Scientist: The target is a CCHC-type zinc finger protein from Sesamum, possibly just one domain of it. What site does our 94-residue minibinder face?
Target sequence: MSESVKNMTAKFSKLDKFEGIDFHRWKKKMHFQLTTLKVVYVLSTPIRDYVEDETVEQTHRRSKWEKYDYICRGHILNSVSDTLFDIYQNVESAKAFWDALEAKYMARCFKQEVLG
Starting binder: SDEKILEKIKELIESRNPEIKLNLELLAYSVLQGLNPFIVQAFAMNLLDAIEEKDPELMQAVIKAAKEQYGGGGYDAMMKVMLDLGKFVAKQNQ

Predicted structure:
């Protein structure tokens, strides 16, 4: 096992959970991890609308996107407090979850930066 | 029996493409270190994507394994083959 592989994966071994404080720092770290795992694109790239009689290729692309979304959503869920996990465990997509966290906590970030 | 086909896929990866080999190493290391299952699955997807993109002959070996082991060549079955391969290599590297 190469030292390069050990270095690339070292930052995934323990993740600080988001407890509702310092959202901006947590968001940057989480976005970097999702980018490294190559799942970040589901946060900005919507699934294509369902069409009847999809081709094999269209079905393959939908299945792949859905798996990436599942992985992205699950990794974010594992990186938040138990309270936030309980609130968001049934969220329909990683994008919905990410946007909800931004909406709830980004205003707190702006207020802290402006007032401080 | 399942280990024979996994060993063949591993050998093909190691002989053919350094980029695919790196993806397998990342997956196996994530399994060996007991990382979060979503991280492990992300590396398994990355491996499958690299194979699909870069090595059509190897992709056919993965599809064959998925059909034999899991009853179909669909995406979920191929992902299971990737996870099995990661566990197999991780066990060898203990």

Colleague: A mostly helical surface, with nonpolar residues such as Val5, Phe12, Leu37 and Ile71 and polar ones such as His60, Lys64 and Lys67. All the structures and binding outcomes here come from computation, not measurement.

Scientist: Each design mutates the parent sequence, meaning the best binder so far. What do p.Glu25Arg and p.Glu52Gln do?

Colleague: They are predicted to be harmful. Binder Glu52, in helix 3, hydrogen-bonds to target His60 and forms a salt bridge with Lys64, whereas neutral glutamine only grazes them. Position 25 is marginal before and after, so the lost charge pairing is the likelier cause.

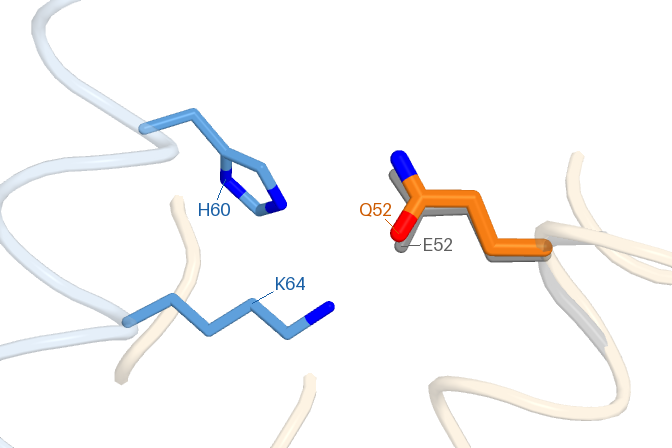
p.Glu52Gln beside target His60 and Lys64, with the old side chain gray, the new one orange and target residues blue. Dashes in these pictures mark polar contacts in a single prediction; the text follows the consensus of the predictions, so the two can differ.

Scientist: What about p.Tyr75Glu and p.Asp76Glu, in helix 5?

Colleague: They are predicted to be harmless, with no gain, so the parent sequence stays. Binder Tyr75 lies against target His60, Ser63, Lys64 and Lys67. Glutamate reaches only Lys67 but forms a salt bridge there, perhaps an even trade. Position 76 makes no stable contact.

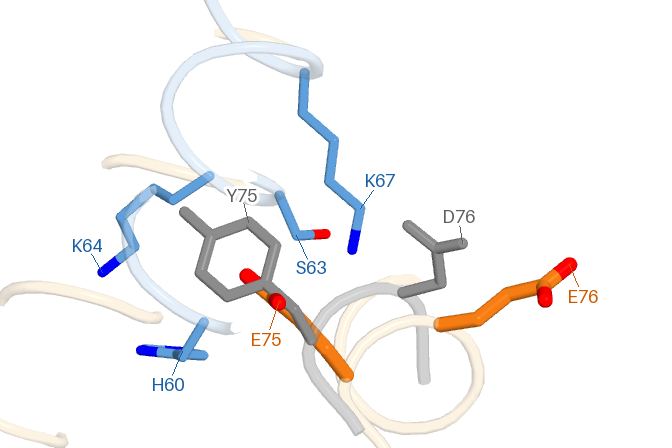
p.Tyr75Glu and p.Asp76Glu with target His60, Ser63, Lys64 and Lys67.

Scientist: And p.Leu27His with p.Tyr29Glu, in helix 2?

Colleague: Affinity is expected to stay about the same, and neither is kept. Like the tyrosine, Glu29 touches target Met1, Val5, Lys6 and Thr9, so the ring seems dispensable. Binder Gln33 gains hydrogen bonds to target Thr9 and the Lys6 backbone, while position 27 stays off the interface.

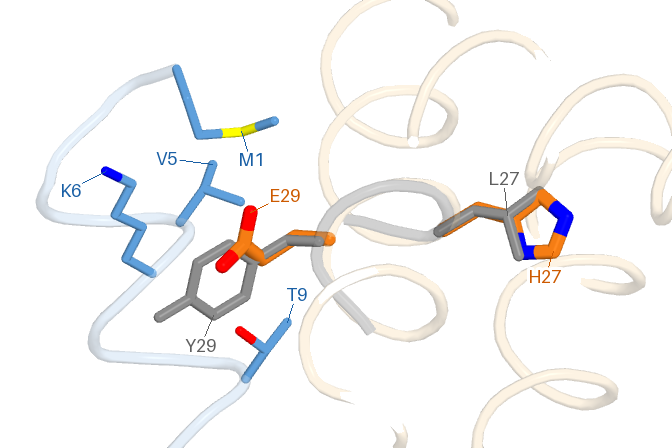
p.Tyr29Glu and p.Leu27His with target Met1, Val5, Lys6 and Thr9.

Scientist: How do p.Ala28Thr and p.Glu52Met fare?

Colleague: This design is less likely to bind, by the model. Methionine gives up the links to target His60 and Lys64, and position 28 has no stable contact either way. As with glutamine, removing the charge at 52 is the probable cost.

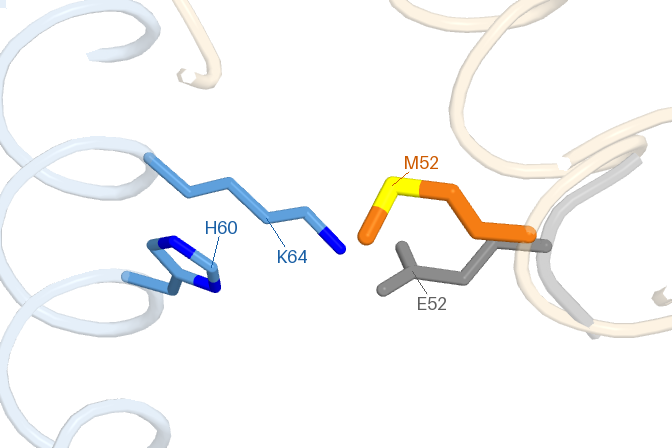
p.Glu52Met near target His60 and Lys64.

Scientist: What happens with p.Ile39Trp and p.Asn46Gln, in helix 3?

Colleague: They are expected to reduce affinity greatly. Trp39 keeps isoleucine's contacts with target Phe12, Leu37 and His75 and adds the target's Gln33, but binder Phe38 loses target Ile71 and Asn78, which suggests crowding. Gln46 still bonds to the target's Leu37 backbone, adds that of Thr36 and leaves Lys38. Either mutation could be responsible.

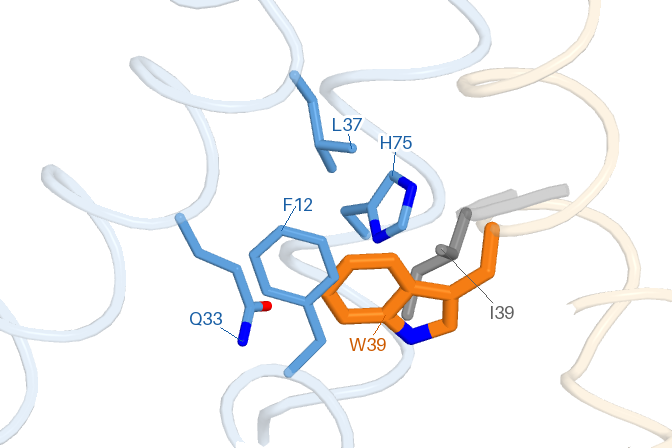
p.Ile39Trp among target Phe12, Gln33, Leu37 and His75.

Scientist: And p.Tyr29Glu with p.Met59Phe?

Colleague: The pair is predicted to be helpful, and both enter the parent sequence. Glu29 keeps target Val5, Lys6 and Thr9 but loses Met1. Binder Glu25 settles against target Val5, and binder Gln33 hydrogen-bonds to Thr9. Position 59, in helix 4, has no stable target contact. Since Glu29 brought no gain alongside His27, Phe59 may help within the binder's fold, but the contacts don't settle it.

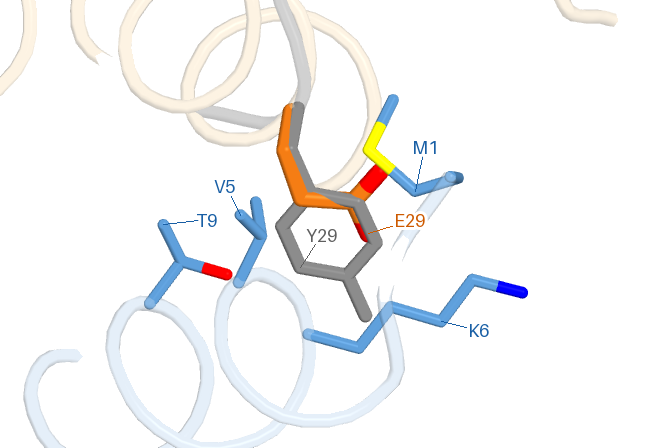
p.Tyr29Glu beside target Met1, Val5, Lys6 and Thr9.

Scientist: What comes of p.Met45Ala and p.Tyr75Asp?

Colleague: They are expected to enhance affinity, and both are carried forward. Alanine gives up methionine's contact with target Ile71, keeps Lys67 and Tyr68, and hydrogen-bonds to Tyr68 through its backbone. Binder Asn46 and Asp49 also gain contacts with Tyr68, so a small residue may let helix 3 sit closer. Asp75 trades tyrosine's broad contact for a salt bridge with target Lys67, while binder Glu52 loses its bridge to Lys64. The credit can't be divided between the mutations.

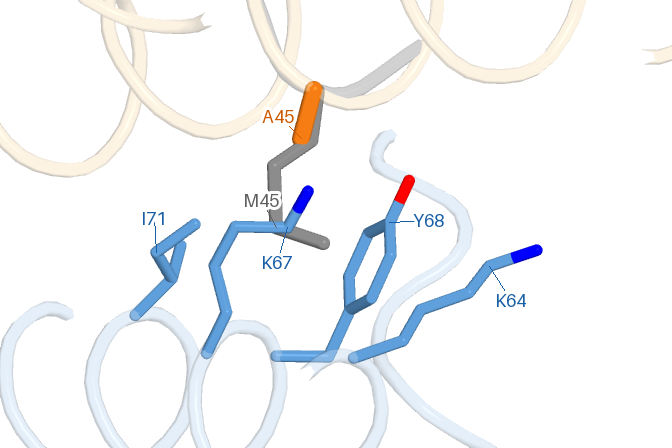
p.Met45Ala facing target Lys64, Lys67, Tyr68 and Ile71.

Scientist: What about p.Glu29Pro with p.Asp75Glu?

Colleague: The prediction is that they are harmless but no better, so neither is kept. Proline, which tends to disrupt helices, loses target Val5, Lys6 and Thr9, and Glu75 touches target Lys67 without the salt bridge. Binder Leu22 and Val31 now reach target Val5, so a rearrangement may compensate.

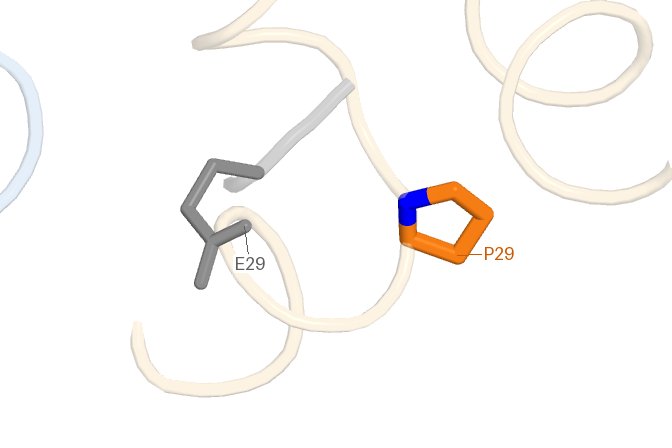
p.Glu29Pro, with the old binder laid onto the new pose and no target residue close enough to draw.

Scientist: And p.Ile39Trp with p.Gln41Ser?

Colleague: By the model, that design is far less likely to bind. Ser41 touches target Ile71 as glutamine does, and Trp39 again adds the target's Gln33 to isoleucine's contacts. Both tryptophan designs fare badly, so I infer that the ring is too large here, though neither tests it alone.

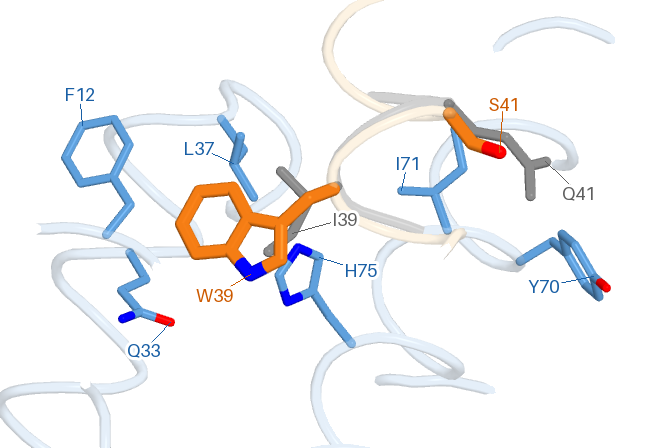
p.Ile39Trp and p.Gln41Ser with target Phe12, Gln33, Leu37, Tyr70, Ile71 and His75.

Scientist: How do p.Leu26Ala and p.Asp49Asn turn out?

Colleague: Reduced affinity is expected. Binder Asp49 forms a salt bridge with target Lys64 and a hydrogen bond with Tyr68; asparagine, similar in shape but uncharged, only brushes them. Alanine at 26 also loosens leucine's nonpolar contact with target Val5. Both losses may count.

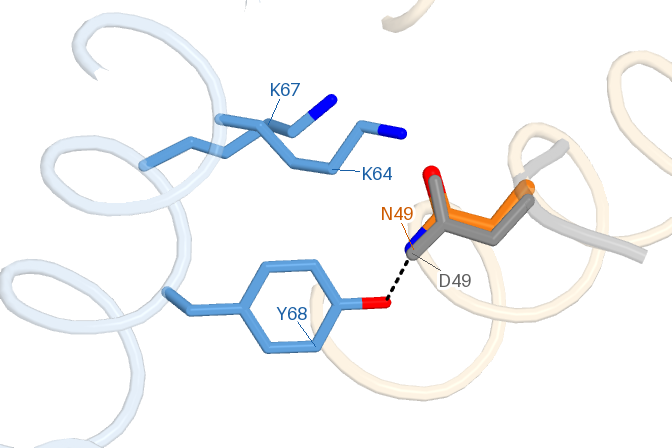
p.Asp49Asn near target Lys64, Lys67 and Tyr68.

Scientist: What do p.Asn46His and p.Leu48Thr do?

Colleague: Together they are predicted to be harmful. Histidine keeps asparagine's hydrogen bond to the target's Leu37 backbone and its side-chain bond to Tyr68, but the bond from its own backbone to Tyr68 goes. Thr48 loses leucine's faint contact with target Lys67, and binder Asp75 loses its salt bridge there. The larger ring may shift the local fit.

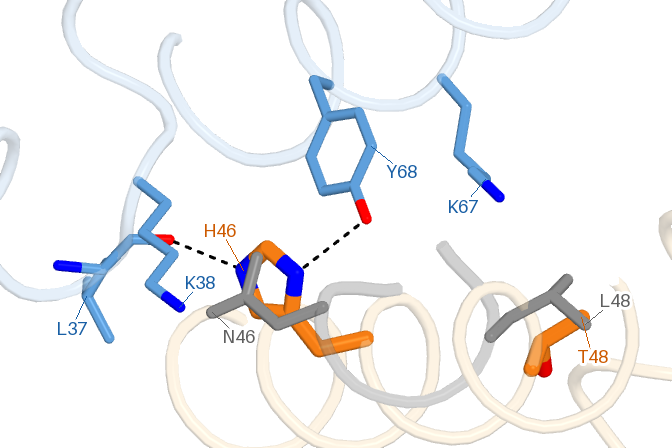
p.Asn46His and p.Leu48Thr with target Leu37, Lys38, Lys67 and Tyr68.

Scientist: And p.Ile39Asn with p.Asp49Ile?

Colleague: They are predicted to be very harmful, and the binder can't be placed reliably, so new contacts are unknown. Presumably polar asparagine suits target Phe12 and Leu37 poorly, while isoleucine can't replace aspartate's bonds to target Lys64 and Tyr68.

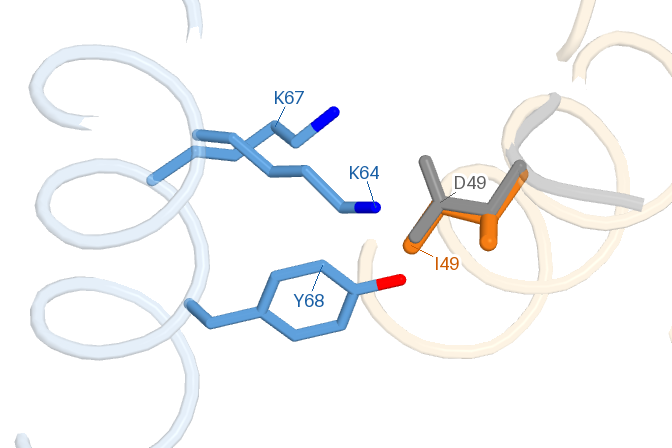
p.Asp49Ile, laid onto the earlier design's pose, near target Lys64, Lys67 and Tyr68.

Scientist: What about p.Ala45Ile and p.Asn46Arg?

Colleague: Expect a large reduction in predicted affinity. Ile45 reaches target Ile71 but lacks alanine's backbone bond to Tyr68. Arg46 exchanges asparagine's bonds to target Leu37 and Tyr68 for one to the Thr36 backbone, and brings a positive charge close to target Lys38. Bulk and repulsion are both plausible causes.

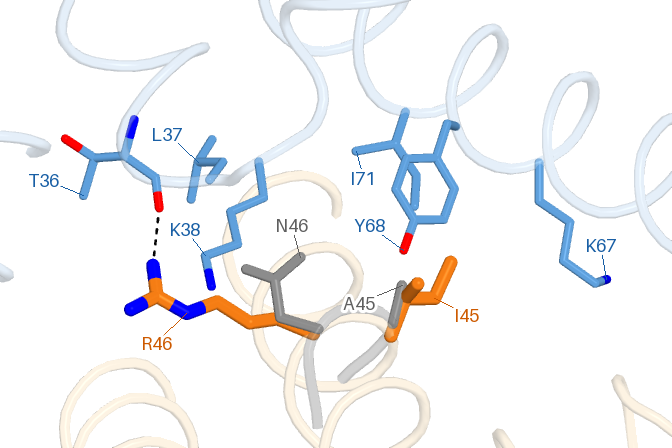
p.Ala45Ile and p.Asn46Arg with target Thr36, Leu37, Lys38, Lys67, Tyr68 and Ile71.

Scientist: How does the binder fare with p.Glu25Phe and p.Phe38Val?

Colleague: It is much less likely to bind, by the model, which finds no dependable arrangement for the complex. In the parent sequence, Phe38 spans target Tyr70, Ile71, Gly74, His75 and Asn78, and valine is probably too small to cover that surface. Replacing Glu25, beside target Met1 and Val5, may also contribute.

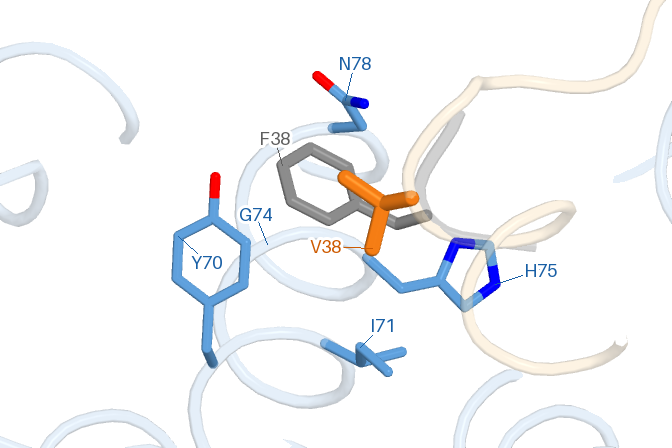
p.Phe38Val, laid onto the earlier design's pose, with target Tyr70, Ile71, Gly74, His75 and Asn78.

Scientist: And p.Asn46His with p.Asp49Ala?

Colleague: These are expected to reduce affinity sharply, leaving the binder's placement uncertain. Alanine can't make aspartate's bonds to target Lys64 and Tyr68. His46 costs less when paired with Thr48, which suggests that losing Asp49 adds to the damage.

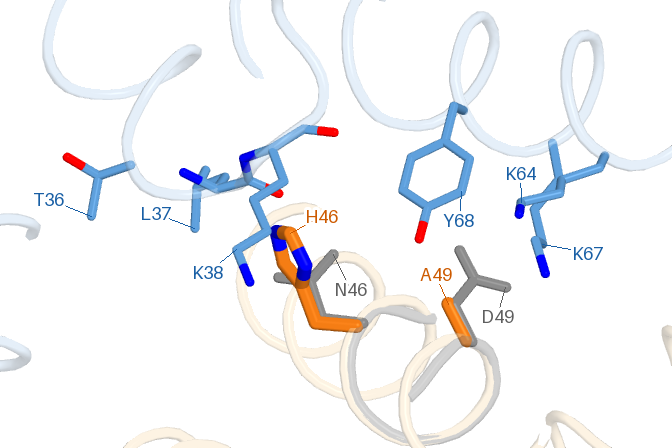
p.Asn46His and p.Asp49Ala, laid onto the earlier design's pose, with target Thr36, Leu37, Lys38, Lys64, Lys67 and Tyr68.

Scientist: What happens with p.Ala45Phe and p.Asp75Glu?

Colleague: The combination is predicted to be severely harmful. Phe45 touches target Lys64, Lys67 and Tyr68 but loses alanine's backbone hydrogen bond. Glu75 leaves target Lys67 and only skims Ser63. Since glutamate at 75 is tolerated in other designs, bulk at 45 is the stronger suspect.

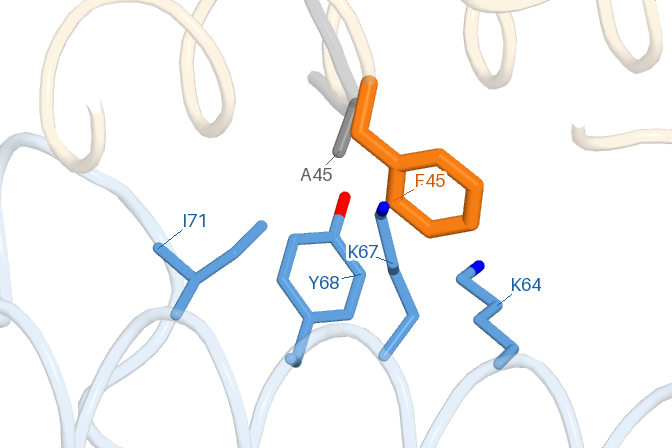
p.Ala45Phe against target Lys64, Lys67, Tyr68 and Ile71.

Scientist: Which design is best overall?

Colleague: The one carrying p.Tyr29Glu, p.Met45Ala, p.Met59Phe and p.Tyr75Asp. By the model, it is far more likely to bind than the start, and its interface is predicted with confidence.
Final binder: SDEKILEKIKELIESRNPEIKLNLELLAESVLQGLNPFIVQAFAANLLDAIEEKDPELFQAVIKAAKEQYGGGGDDAMMKVMLDLGKFVAKQNQ

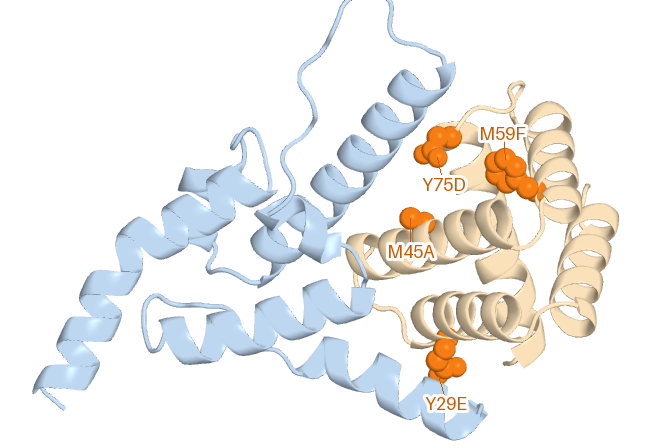
The whole final complex, with the target pale blue, the binder pale orange and side chains that differ from the start as orange spheres.

Scientist: So what does this target want from a binder?

Colleague: The predictions favor an interface carried by helix 3, though paired mutations make each position's role an inference. Its nonpolar core has an aromatic ring at binder position 38, across target Tyr70, Ile71 and Gly74, and a medium-sized aliphatic residue at 39, against target Phe12 and Leu37. Further along, they favor a small residue at 45 and asparagine at 46, both hydrogen-bonding to target Tyr68.

Acidic side chains suit the target's basic patch: binder Asp49 for Lys64, Glu52 for His60 and Asp75 for Lys67. On the other flank, binder Leu26 covers target Val5, while position 29 tolerates varied side chains and Phe59 has no clear explanation.

The predictions argue against shrinking binder Phe38, putting tryptophan or asparagine at 39, enlarging Ala45 or Asn46, placing a positive charge beside target Lys38, and removing the binder's negative charge at 49 or 52.